# Fitting a nanobody to the helix and strands of a tautomerase

A tyrosine near the start of the target chain is the landmark of this binding site. It sits on a strand, close to a helix that mixes greasy and charged side chains. The target is a tautomerase family protein from Actinomycetes, possibly just one domain of it, and the binder is a 117-residue nanobody. All structures and binding effects here are computed estimates, which only experiments could confirm.

Target sequence: MPIYTCTTTAQGTLRAGAKGDLAAEITRLHAEIKHVPPAYVNVVFSELPQDSVYVGGAPGSPLLIGGWAHRGHPQ

Starting nanobody: QVQLQESGGGLVQPGGSLRLSCAASGSNIRYVLMGWYRQAPGKQRELVAAIIREGTTDYADSVKGRFTISRDNAKNTVYLQMNSLKPEDTAVYYCTAFDFLSARNYWGQGTQVTVSS

The predicted pose of the binder on its target:
Amino acid sequence: MPIYTCTTTAQGTLRAGAKGDLAAEITRLHAEIKHVPPAYVNVVFSELPQDSVYVGGAPGSPLLIGGWAHRGHPQ
Amino acid sequence: QVQLQESGGGLVQPGGSLRLSCAASGSNIRYVLMGWYRQAPGKQRELVAAIIREGTTDYADSVKGRFTISRDNAKNTVYLQMNSLKPEDTAVYYCTAFDFLSARNYWGQGTQVTVSS
């Protein structure tokens, strides 16, 4: 099953309503392009402590979206 | 390869306005999320505004009511209209996009915005 992981710190996180809309859009696009039922698509949001995420060598991060390559079947 | 090119930065007086543009180059790209982040010297990169689709936007509290994000899907371009600018808005502004087909996040090189008397 496809799993999309969106990982941020608090400074880069979306509000809950925007997270729901992003998850819906990811689900719609994946189901359309891969011809699978939307129910197969999983979207997970996580927020990490500031000292657990670095971007370009600096603490903190923007919203990061994990790829769909994680289908529950190794390539 | 996808490249993002920001434009529209510059020097502006407090209370002024700027409009940033970010054009995505590359073929057959469908972006799920486009947005603007900023980084002032010595500070963390922070989310300014994000857009998922035309009616779905999110803003940092510090810019709500002053900044507006929009996108032109036909051109793969995102805009940031910045009104009522303050000195604390001084930063390098970076465009970002997530391309669904490549499953990659892209960042622009940044455009400097300086708000000072």
């Amino acid at each position: 099953m496809p799993i999309y992981t969106c990982t941020t710190t608090a400074q880069g996180t979306l509000r809950a309503g925007a997270k729901g809309d992003l998850a819906a859009e990811i689900t719609r696009l994946h189901a359309e392009i891969k011809h699978v039922p939307p129910a197969y698509v999983n979207v997970v949001f996580s927020e990490l402590p500031q000292d657990s995420v670095y971007v370009g060598g600096a603490p903190g991060s923007p919203l990061l979206i994990g790829g769909w390559a994680h289908r529950g079947h190794p390539q | 390869q996808v490249q993002l090119q920001e434009s529209g930065g510059g020097l502006v007086q407090p209370g002024g306005s700027l409009r940033l543009s970010c054009a995505a180059s590359g073929s057959n790209i469908r972006y799920v999320l486009m947005g603007w982040y900023r980084q002032a010297p010595g500070k963390q990169r922070e989310l300014v505004a994000a857009i998922i689709r035309e009616g779905t936007t999110d803003y940092a509290d510090s810019v709500k009511g002053r900044f507006t994000i929009s996108r032109d899907n036909a051109k793969n371009t995102v805009y940031l209209q910045m009104n009522s600018l303050k000195p604390e808005d001084t930063a390098v502004y970076y465009c970002t996009a997530f391309d669904f087909l490549s499953a990659r996040n892209y960042w622009g090189q940044g455009t400097q915005v300086t708000v000072s008397s």

Numbering is sequential along each chain and follows no antibody scheme. Mutations are always in the nanobody, and each mutant was built from and compared with the current lead, initially the starting design.

In the starting model, the nanobody's CDR2 loop lay along the target helix from Ala18 to Glu25. CDR3 reached the target's landmark Tyr4 and the helix farther along, while CDR1 touched target Leu22, Leu63 and Ile65.

## CDR1 and CDR2 along the helix

Val32→Asn/Thr56→Tyr was predicted to be severely damaging. Val32 had rested against the target's Leu22, and Thr56 against its Asp21, but the mutant could not be placed reliably. A polar amide beside a leucine or a bulky ring at the helix surface could each be responsible.

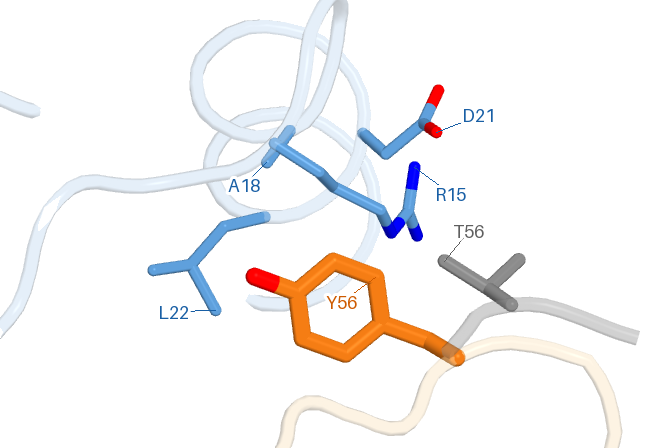
Thr56→Tyr near target Arg15, Ala18, Asp21 and Leu22, with the old side chain gray, the new one orange and target residues blue. Dashes in these pictures mark polar contacts in a single prediction; the text counts only contacts that most of the models share.

With Leu33→Met/Ile52→Leu/Thr57→Ile, the modelled interface improved, and this mutant became the current lead. Met33 gave up the target's Leu63 and Ile65 and only grazed its Leu22. Leu52 kept target Asp21 and Leu22 but lost Ala18 and Glu25, while the backbone of Ile57 hydrogen-bonded to target Arg15. The unchanged Thr56 gained contact with target Ala18 and a hydrogen bond to Asp21, and the nanobody's Phe98 reached target Ile26. CDR2 may have settled more snugly, though no single mutation could be credited.

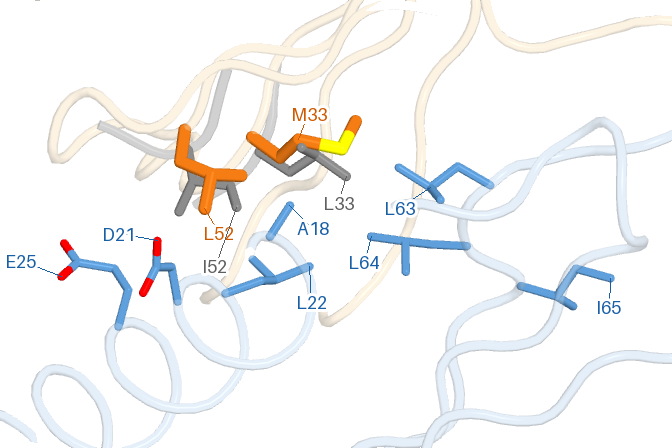
Ile52→Leu and Leu33→Met among target Ala18, Asp21, Leu22, Glu25, Leu63 and Ile65.

## CDR3 at the target's tyrosine

Arg30→Ser/Leu52→Ala/Phe100→Leu sent predicted affinity sharply down. Ala52 lost the target's Asp21 and Leu22 and merely brushed Glu25. Leu100 kept target Tyr4, Leu29 and His30 but let go of Ile26 and Ile33, which Ser30 now faintly touched. The nanobody's Arg53 also lost a salt bridge to target Glu25. Shrinking two hydrophobic side chains at once may have left too much space unfilled.

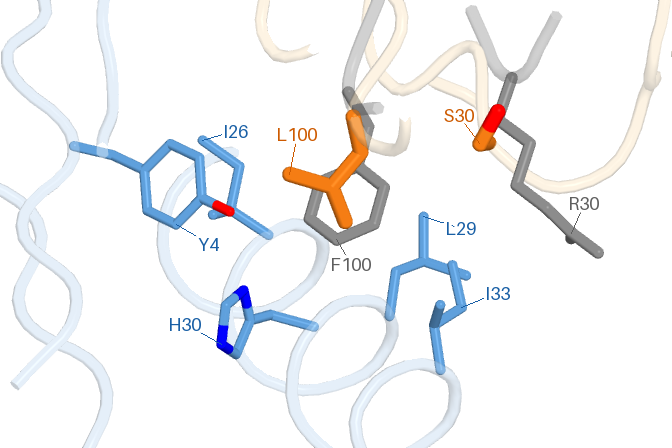
Phe100→Leu and Arg30→Ser, shown with target Tyr4, Ile26, Leu29, His30 and Ile33.

Phe100→Leu/Ala103→Val was predicted to be beneficial and took over as the current lead. Leu100 touched only Tyr4 and Leu29 on the target, a smaller footprint than the phenylalanine's. Val103 stayed against target Tyr4 and traded Trp68 for Gly66. Elsewhere, the nanobody's Val32, Met33 and Arg45 gained contact with target Leu29, Leu22 and Pro62, respectively. The larger valine may have complemented the smaller leucine around the tyrosine ring.

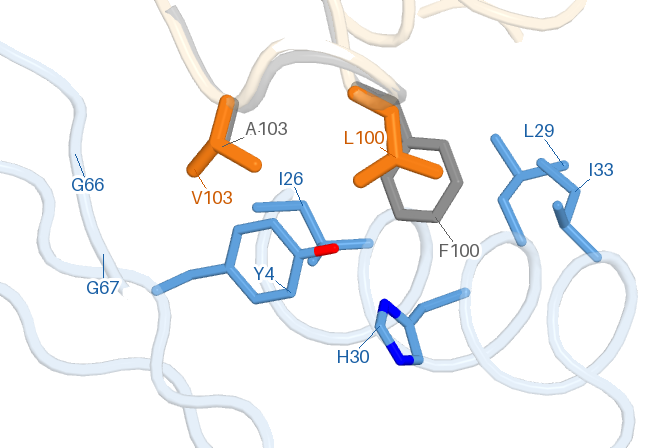
Phe100→Leu and Ala103→Val around target Tyr4, Ile26, Leu29 and Gly66.

## The helix's charged face and the CDR1 edge

After Glu54→Ala/Thr56→His, the modelled interface deteriorated badly. Glu54 had formed a salt bridge with the target's Arg28, despite lying near the like-charged Glu25, and alanine could not replace that bond. His56 still hydrogen-bonded to target Asp21 but lost Ala18. Both the charge pair and threonine's compact fit may have mattered.

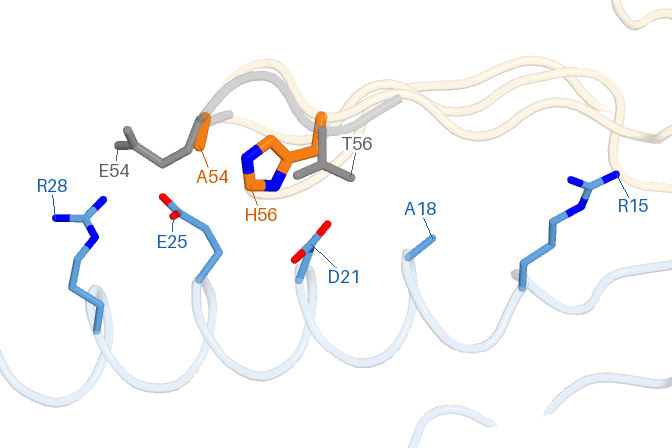
Thr56→His and Glu54→Ala beside target Ala18, Asp21, Glu25 and Arg28.

Arg30→Ser/Met33→Leu was predicted to be advantageous and became the current lead, restoring the original leucine at 33. Position 30 had no lasting target contact before or after, and Leu33 met the target's Leu22 as methionine had. Leu100 gained target Ile26, but the nanobody lost Val32's contact with target Leu29, Arg53's salt bridge to Glu25 and Asn105's hydrogen bond to the Leu63 backbone. These contacts did not readily explain the gain. Since Ser30 and Leu100 had now both appeared in improved designs, Leu52→Ala became the likeliest cause of the earlier triple mutant's decline.

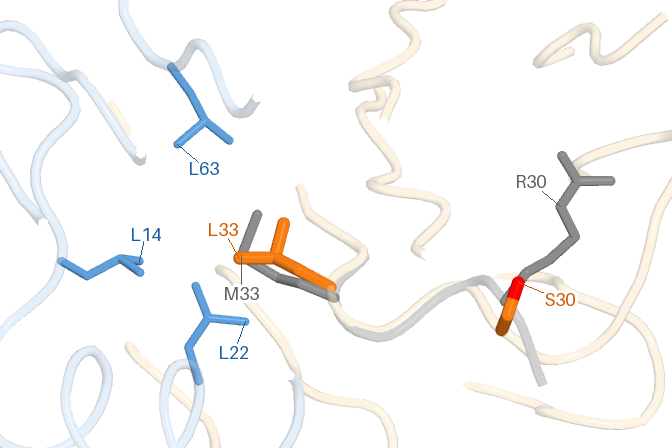
Met33→Leu and Arg30→Ser, with target Leu14, Leu22 and Leu63.

## CDR2 from the arginine loop to the helix

Predicted affinity fell steeply with Thr56→Arg/Leu100→His. Arg56 formed a salt bridge with the target's Asp21, but Ile57 lost its backbone hydrogen bond to target Arg15, and the nanobody's Lys64 came close to that same positive charge. His100 exchanged target Ile26 for His30, putting a polar ring in a largely greasy spot. The new salt bridge apparently could not offset these changes.

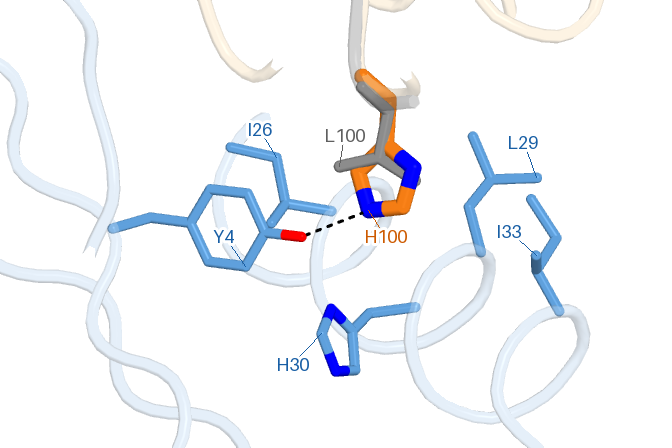
Leu100→His among target Tyr4, Ile26, Leu29, His30 and Ile33.

Ile57→Phe/Thr96→Pro was predicted to be strongly deleterious. Position 57 lost its backbone bond to the target's Arg15, and position 96 its faint touch on Leu63. Thr56 also left target Ala18, and Phe98 left target Ile26. Proline lacks a backbone NH and may have distorted the base of CDR3, or the phenylalanine may have shifted CDR2.

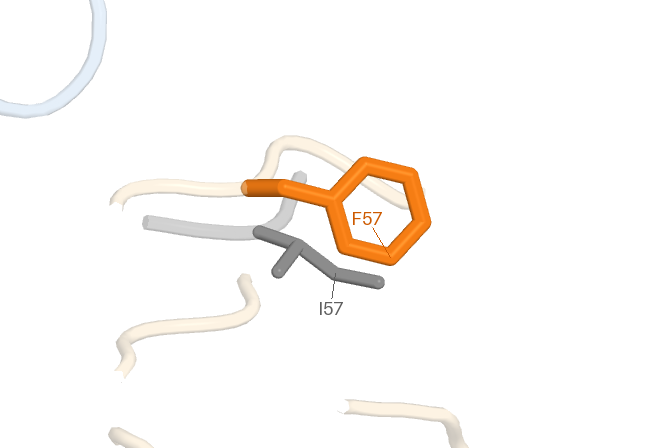
Ile57→Phe, with no target residue near enough to be drawn.

Leu52→Lys/Asn105→Glu caused a large fall in predicted affinity. In the current lead, Leu52 lay against the target's Asp21, Leu22 and Glu25, and Asn105 against its Leu63. The mutant yielded no dependable binding geometry. Lysine might seem suited to those acids, but both mutations put a charge where a target leucine had been covered.

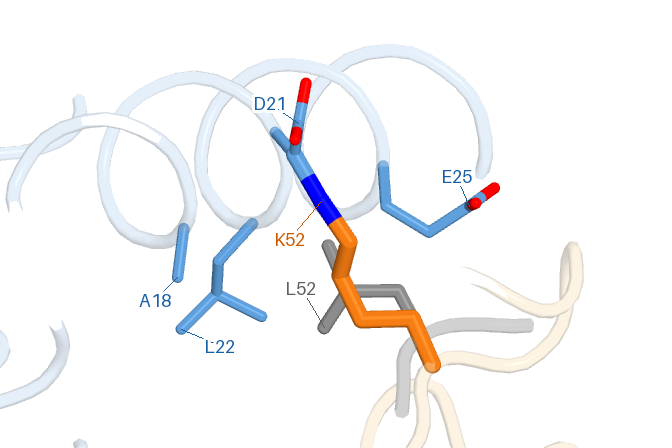
Leu52→Lys beside target Ala18, Asp21, Leu22 and Glu25.

Leu52→Tyr/Asp58→Asn/Asn105→Ser was predicted to be highly damaging, and its position on the target was likewise uncertain. Asp58 had made a salt bridge with the target's Arg15 and a hydrogen bond to its backbone. Neutral asparagine cannot form that bridge, although crowding by Tyr52 or the shorter reach of Ser105 could also have contributed.

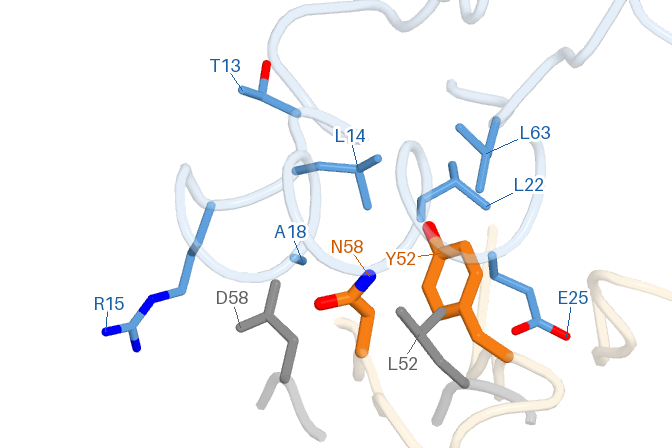
Leu52→Tyr and Asp58→Asn near target Leu14, Arg15, Ala18, Leu22 and Glu25.

## Greasy and charged patches on the helix

The Val32→Pro/Leu33→Ile/Leu100→Ala mutant had a much poorer modelled interface. Pro32 moved from the target's Leu22 to Glu25, Ile26 and Leu29, while Ile33 kept Leu22 and added Leu14. Ala100, however, only skimmed target Tyr4 and Leu29, and both it and Phe98 lost target Ile26. The new CDR1 contacts seemingly could not make up for a hollow beside the tyrosine.

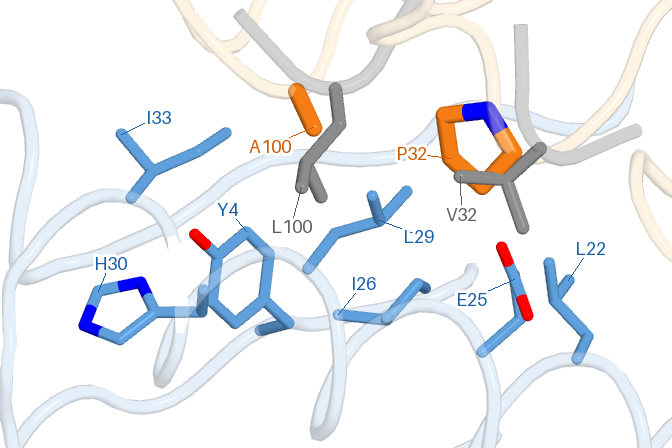
Val32→Pro and Leu100→Ala, with target Tyr4, Leu22, Glu25, Ile26 and Leu29.

Glu54→Tyr/Leu101→Met was predicted to be deleterious. Tyr54 kept the backbone hydrogen bond to the target's Glu25 and leaned on Arg28, but the salt bridge was gone. Met101 touched target Ile33 just as leucine had. The missing charge was a plausible cause, alongside Arg45 losing target Pro62 and Phe98 losing target Ile26.

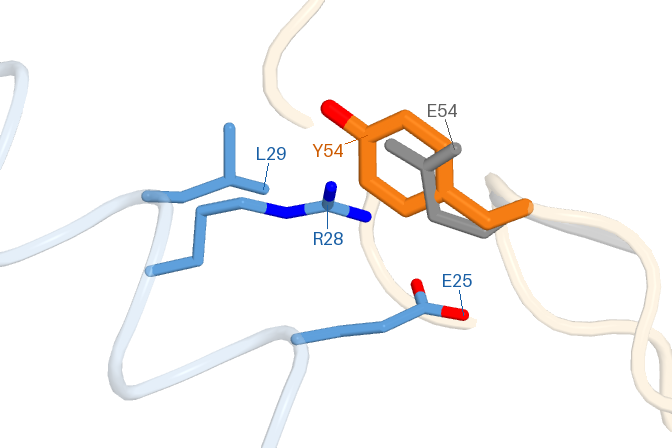
Glu54→Tyr next to target Glu25, Arg28 and Leu29.

Thr56→Asn/Asn105→Leu lowered predicted affinity greatly. Asn56 preserved the hydrogen bond to the target's Asp21 but lost Ala18, suggesting again that this bond alone was insufficient. Leu105 added target Leu64 to its Leu63 contact, yet Leu33 slipped off target Leu22 and Leu100 off target Ile26.

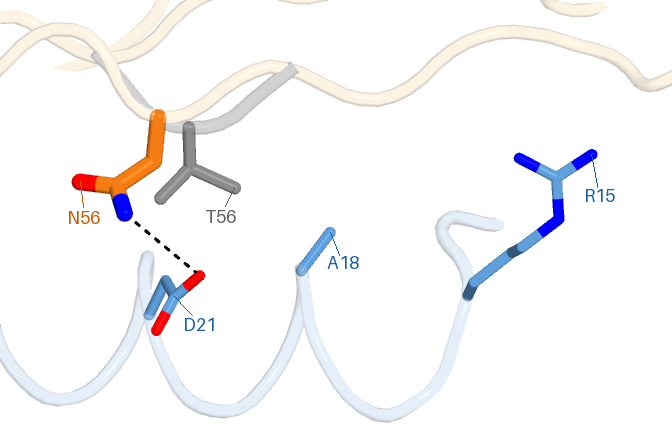
Thr56→Asn near target Arg15, Ala18 and Asp21.

With Glu54→Gln/Ile57→Gln, the modelled interface deteriorated. Gln57 retained the backbone bond to the target's Arg15. Gln54 relieved the like-charge pairing with target Glu25, but lost both its backbone bond to that residue and the salt bridge to Arg28. The attraction may have been worth more than the repulsion cost, though Phe98 and Leu100 also parted from target Ile26.

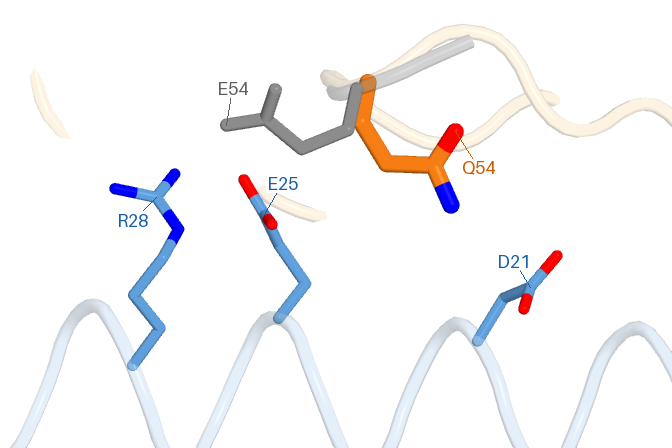
Glu54→Gln with target Asp21, Glu25 and Arg28.

## CDR3 across the strands

Leu52→Asn/Val103→Tyr was predicted to be very damaging. Asn52 hydrogen-bonded to the target's Glu25 but abandoned Asp21 and Leu22. Tyr103 kept target Tyr4, traded Gly66 for His30 and Gly67, and made a backbone hydrogen bond with Gly67. New polar bonds may have been poor compensation for lost hydrophobic contact at position 52.

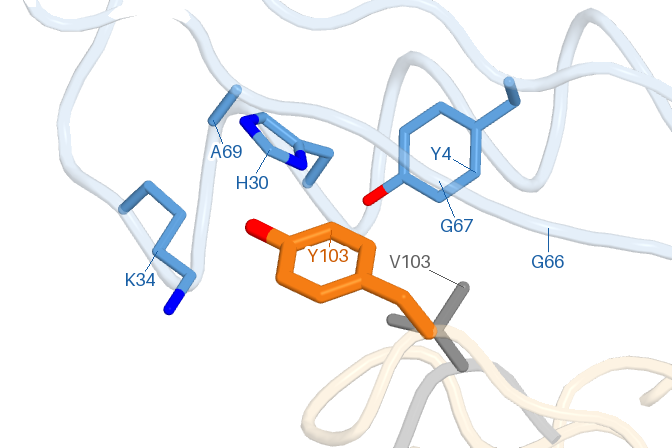
Val103→Tyr among target Tyr4, His30, Gly66 and Gly67.

Glu54→Asp/Phe98→Tyr, two conservative mutations, produced a steep drop in predicted affinity. The shorter Asp54 no longer bridged to the target's Arg28 and sat near both of its acids, Asp21 and Glu25. Tyr98 kept target Ile65 but lost Tyr4 and Ile26, and Val103 also left Tyr4. The added hydroxyl may have suited this greasy patch poorly.

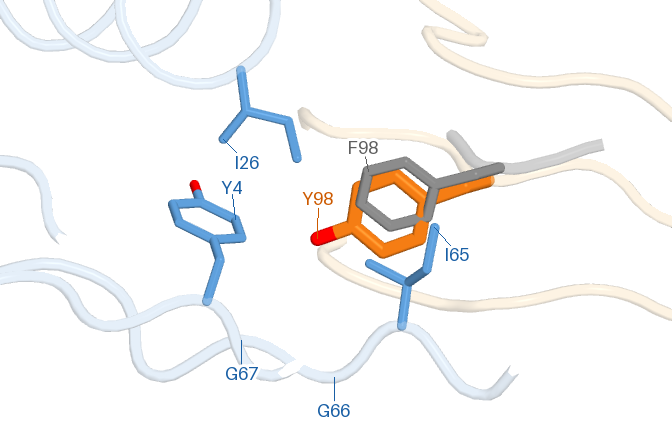
Phe98→Tyr beside target Tyr4, Ile26, Ile65 and Gly66.

Leu100→Val/Asn105→Arg was predicted to be severely deleterious, and no trustworthy placement emerged. Valine may have been too short to span the target's Tyr4, Ile26 and Leu29 as leucine had, while arginine brought bulk and charge beside target Leu63.

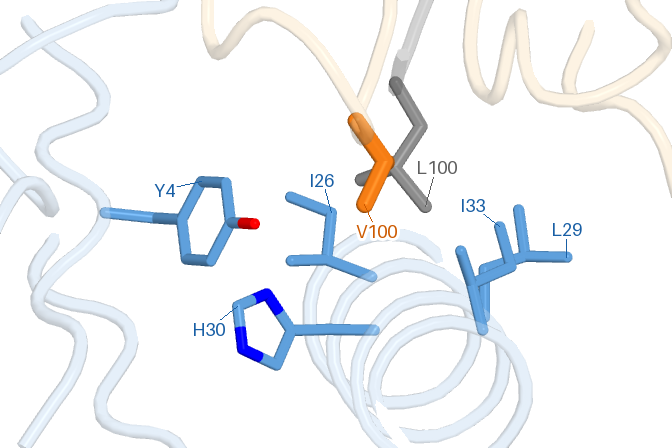
Leu100→Val with target Tyr4, Ile26, Leu29, His30 and Ile33.

For Thr56→Ile/Leu100→Pro, predicted affinity plunged and the binding arrangement was again unresolved. Isoleucine lacks threonine's hydroxyl, the likely hydrogen-bond partner of the target's Asp21. Proline could have bent CDR3 while also giving up leucine's reach toward target Tyr4.

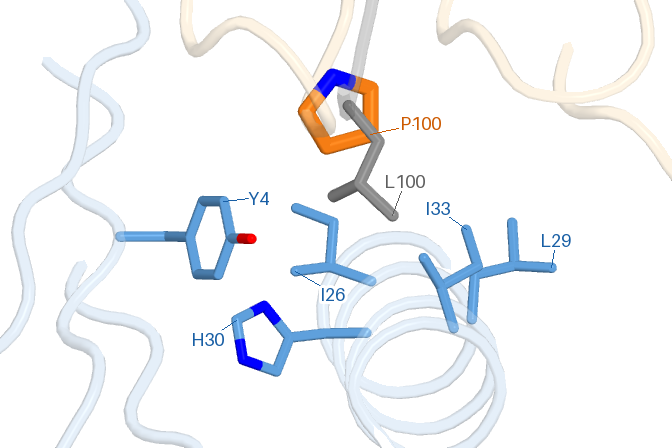
Leu100→Pro laid onto the earlier design's pose, with target Tyr4, Ile26 and Leu29.

Asn28→Asp/Asn105→Asp made the modelled interface much worse. Position 28 stayed clear of the target in both versions. Asp105 lost the target's Leu63 and only brushed Leu64 and Ile65, suggesting that a negative charge sat poorly against this hydrophobic strand.

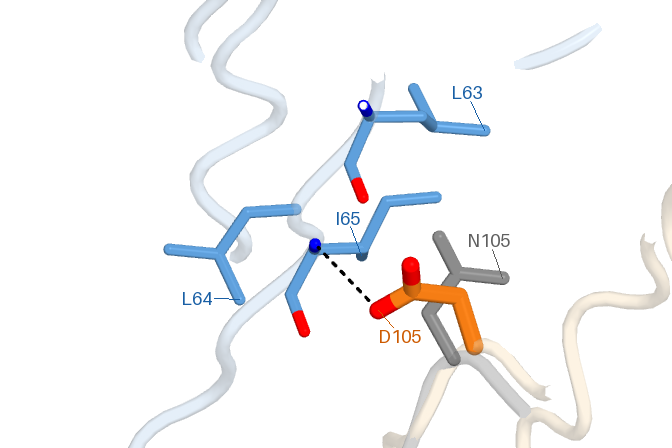
Asn105→Asp along target Leu63, Leu64 and Ile65.

## What the predictions favor

The best design overall was the lead produced by Arg30→Ser/Met33→Leu. Relative to the start, it carried Arg30→Ser/Ile52→Leu/Thr57→Ile/Phe100→Leu/Ala103→Val. It was predicted to be far better than the starting nanobody, with moderate confidence in its modelled interface.

Final nanobody: QVQLQESGGGLVQPGGSLRLSCAASGSNISYVLMGWYRQAPGKQRELVAAILREGTIDYADSVKGRFTISRDNAKNTVYLQMNSLKPEDTAVYYCTAFDLLSVRNYWGQGTQVTVSS

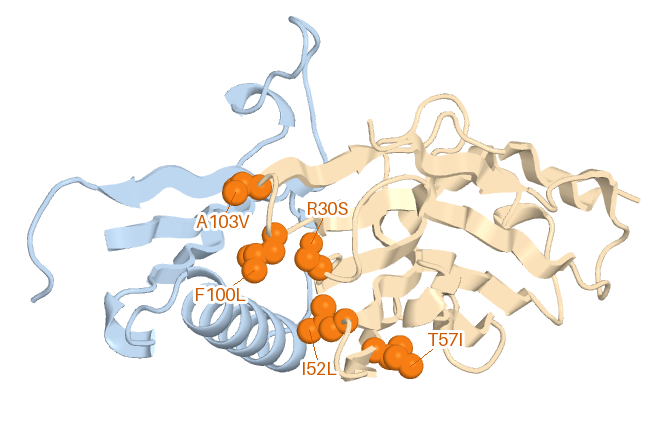
The whole final complex, with the target pale blue, the nanobody pale orange and side chains that differ from the start as orange spheres.

Every mutant changed several positions, so individual preferences remain inferences. The predictions favored hydrophobic side chains around the target's Tyr4, Ile26 and Leu29, supplied by the nanobody's Phe98, Leu100 and Val103, with Val32, Leu33 and Leu52 covering target Leu22. Along the polar edge, they favored a long acid at 54 for target Arg28, a compact threonine at 56 for Ala18 and Asp21, and Ile57's backbone with Asp58 for Arg15. Neutral Asn105 suited target Leu63, beside the untested framework contacts of Tyr37 and Trp107.

Changes to avoid, on these predictions, were small or polar residues at 52 and 100, bulky replacements at 52 and 56, a shortened or neutralized Glu54, and charge at 105. New hydrogen bonds or salt bridges did not rescue mutants that gave up close hydrophobic contact with the helix.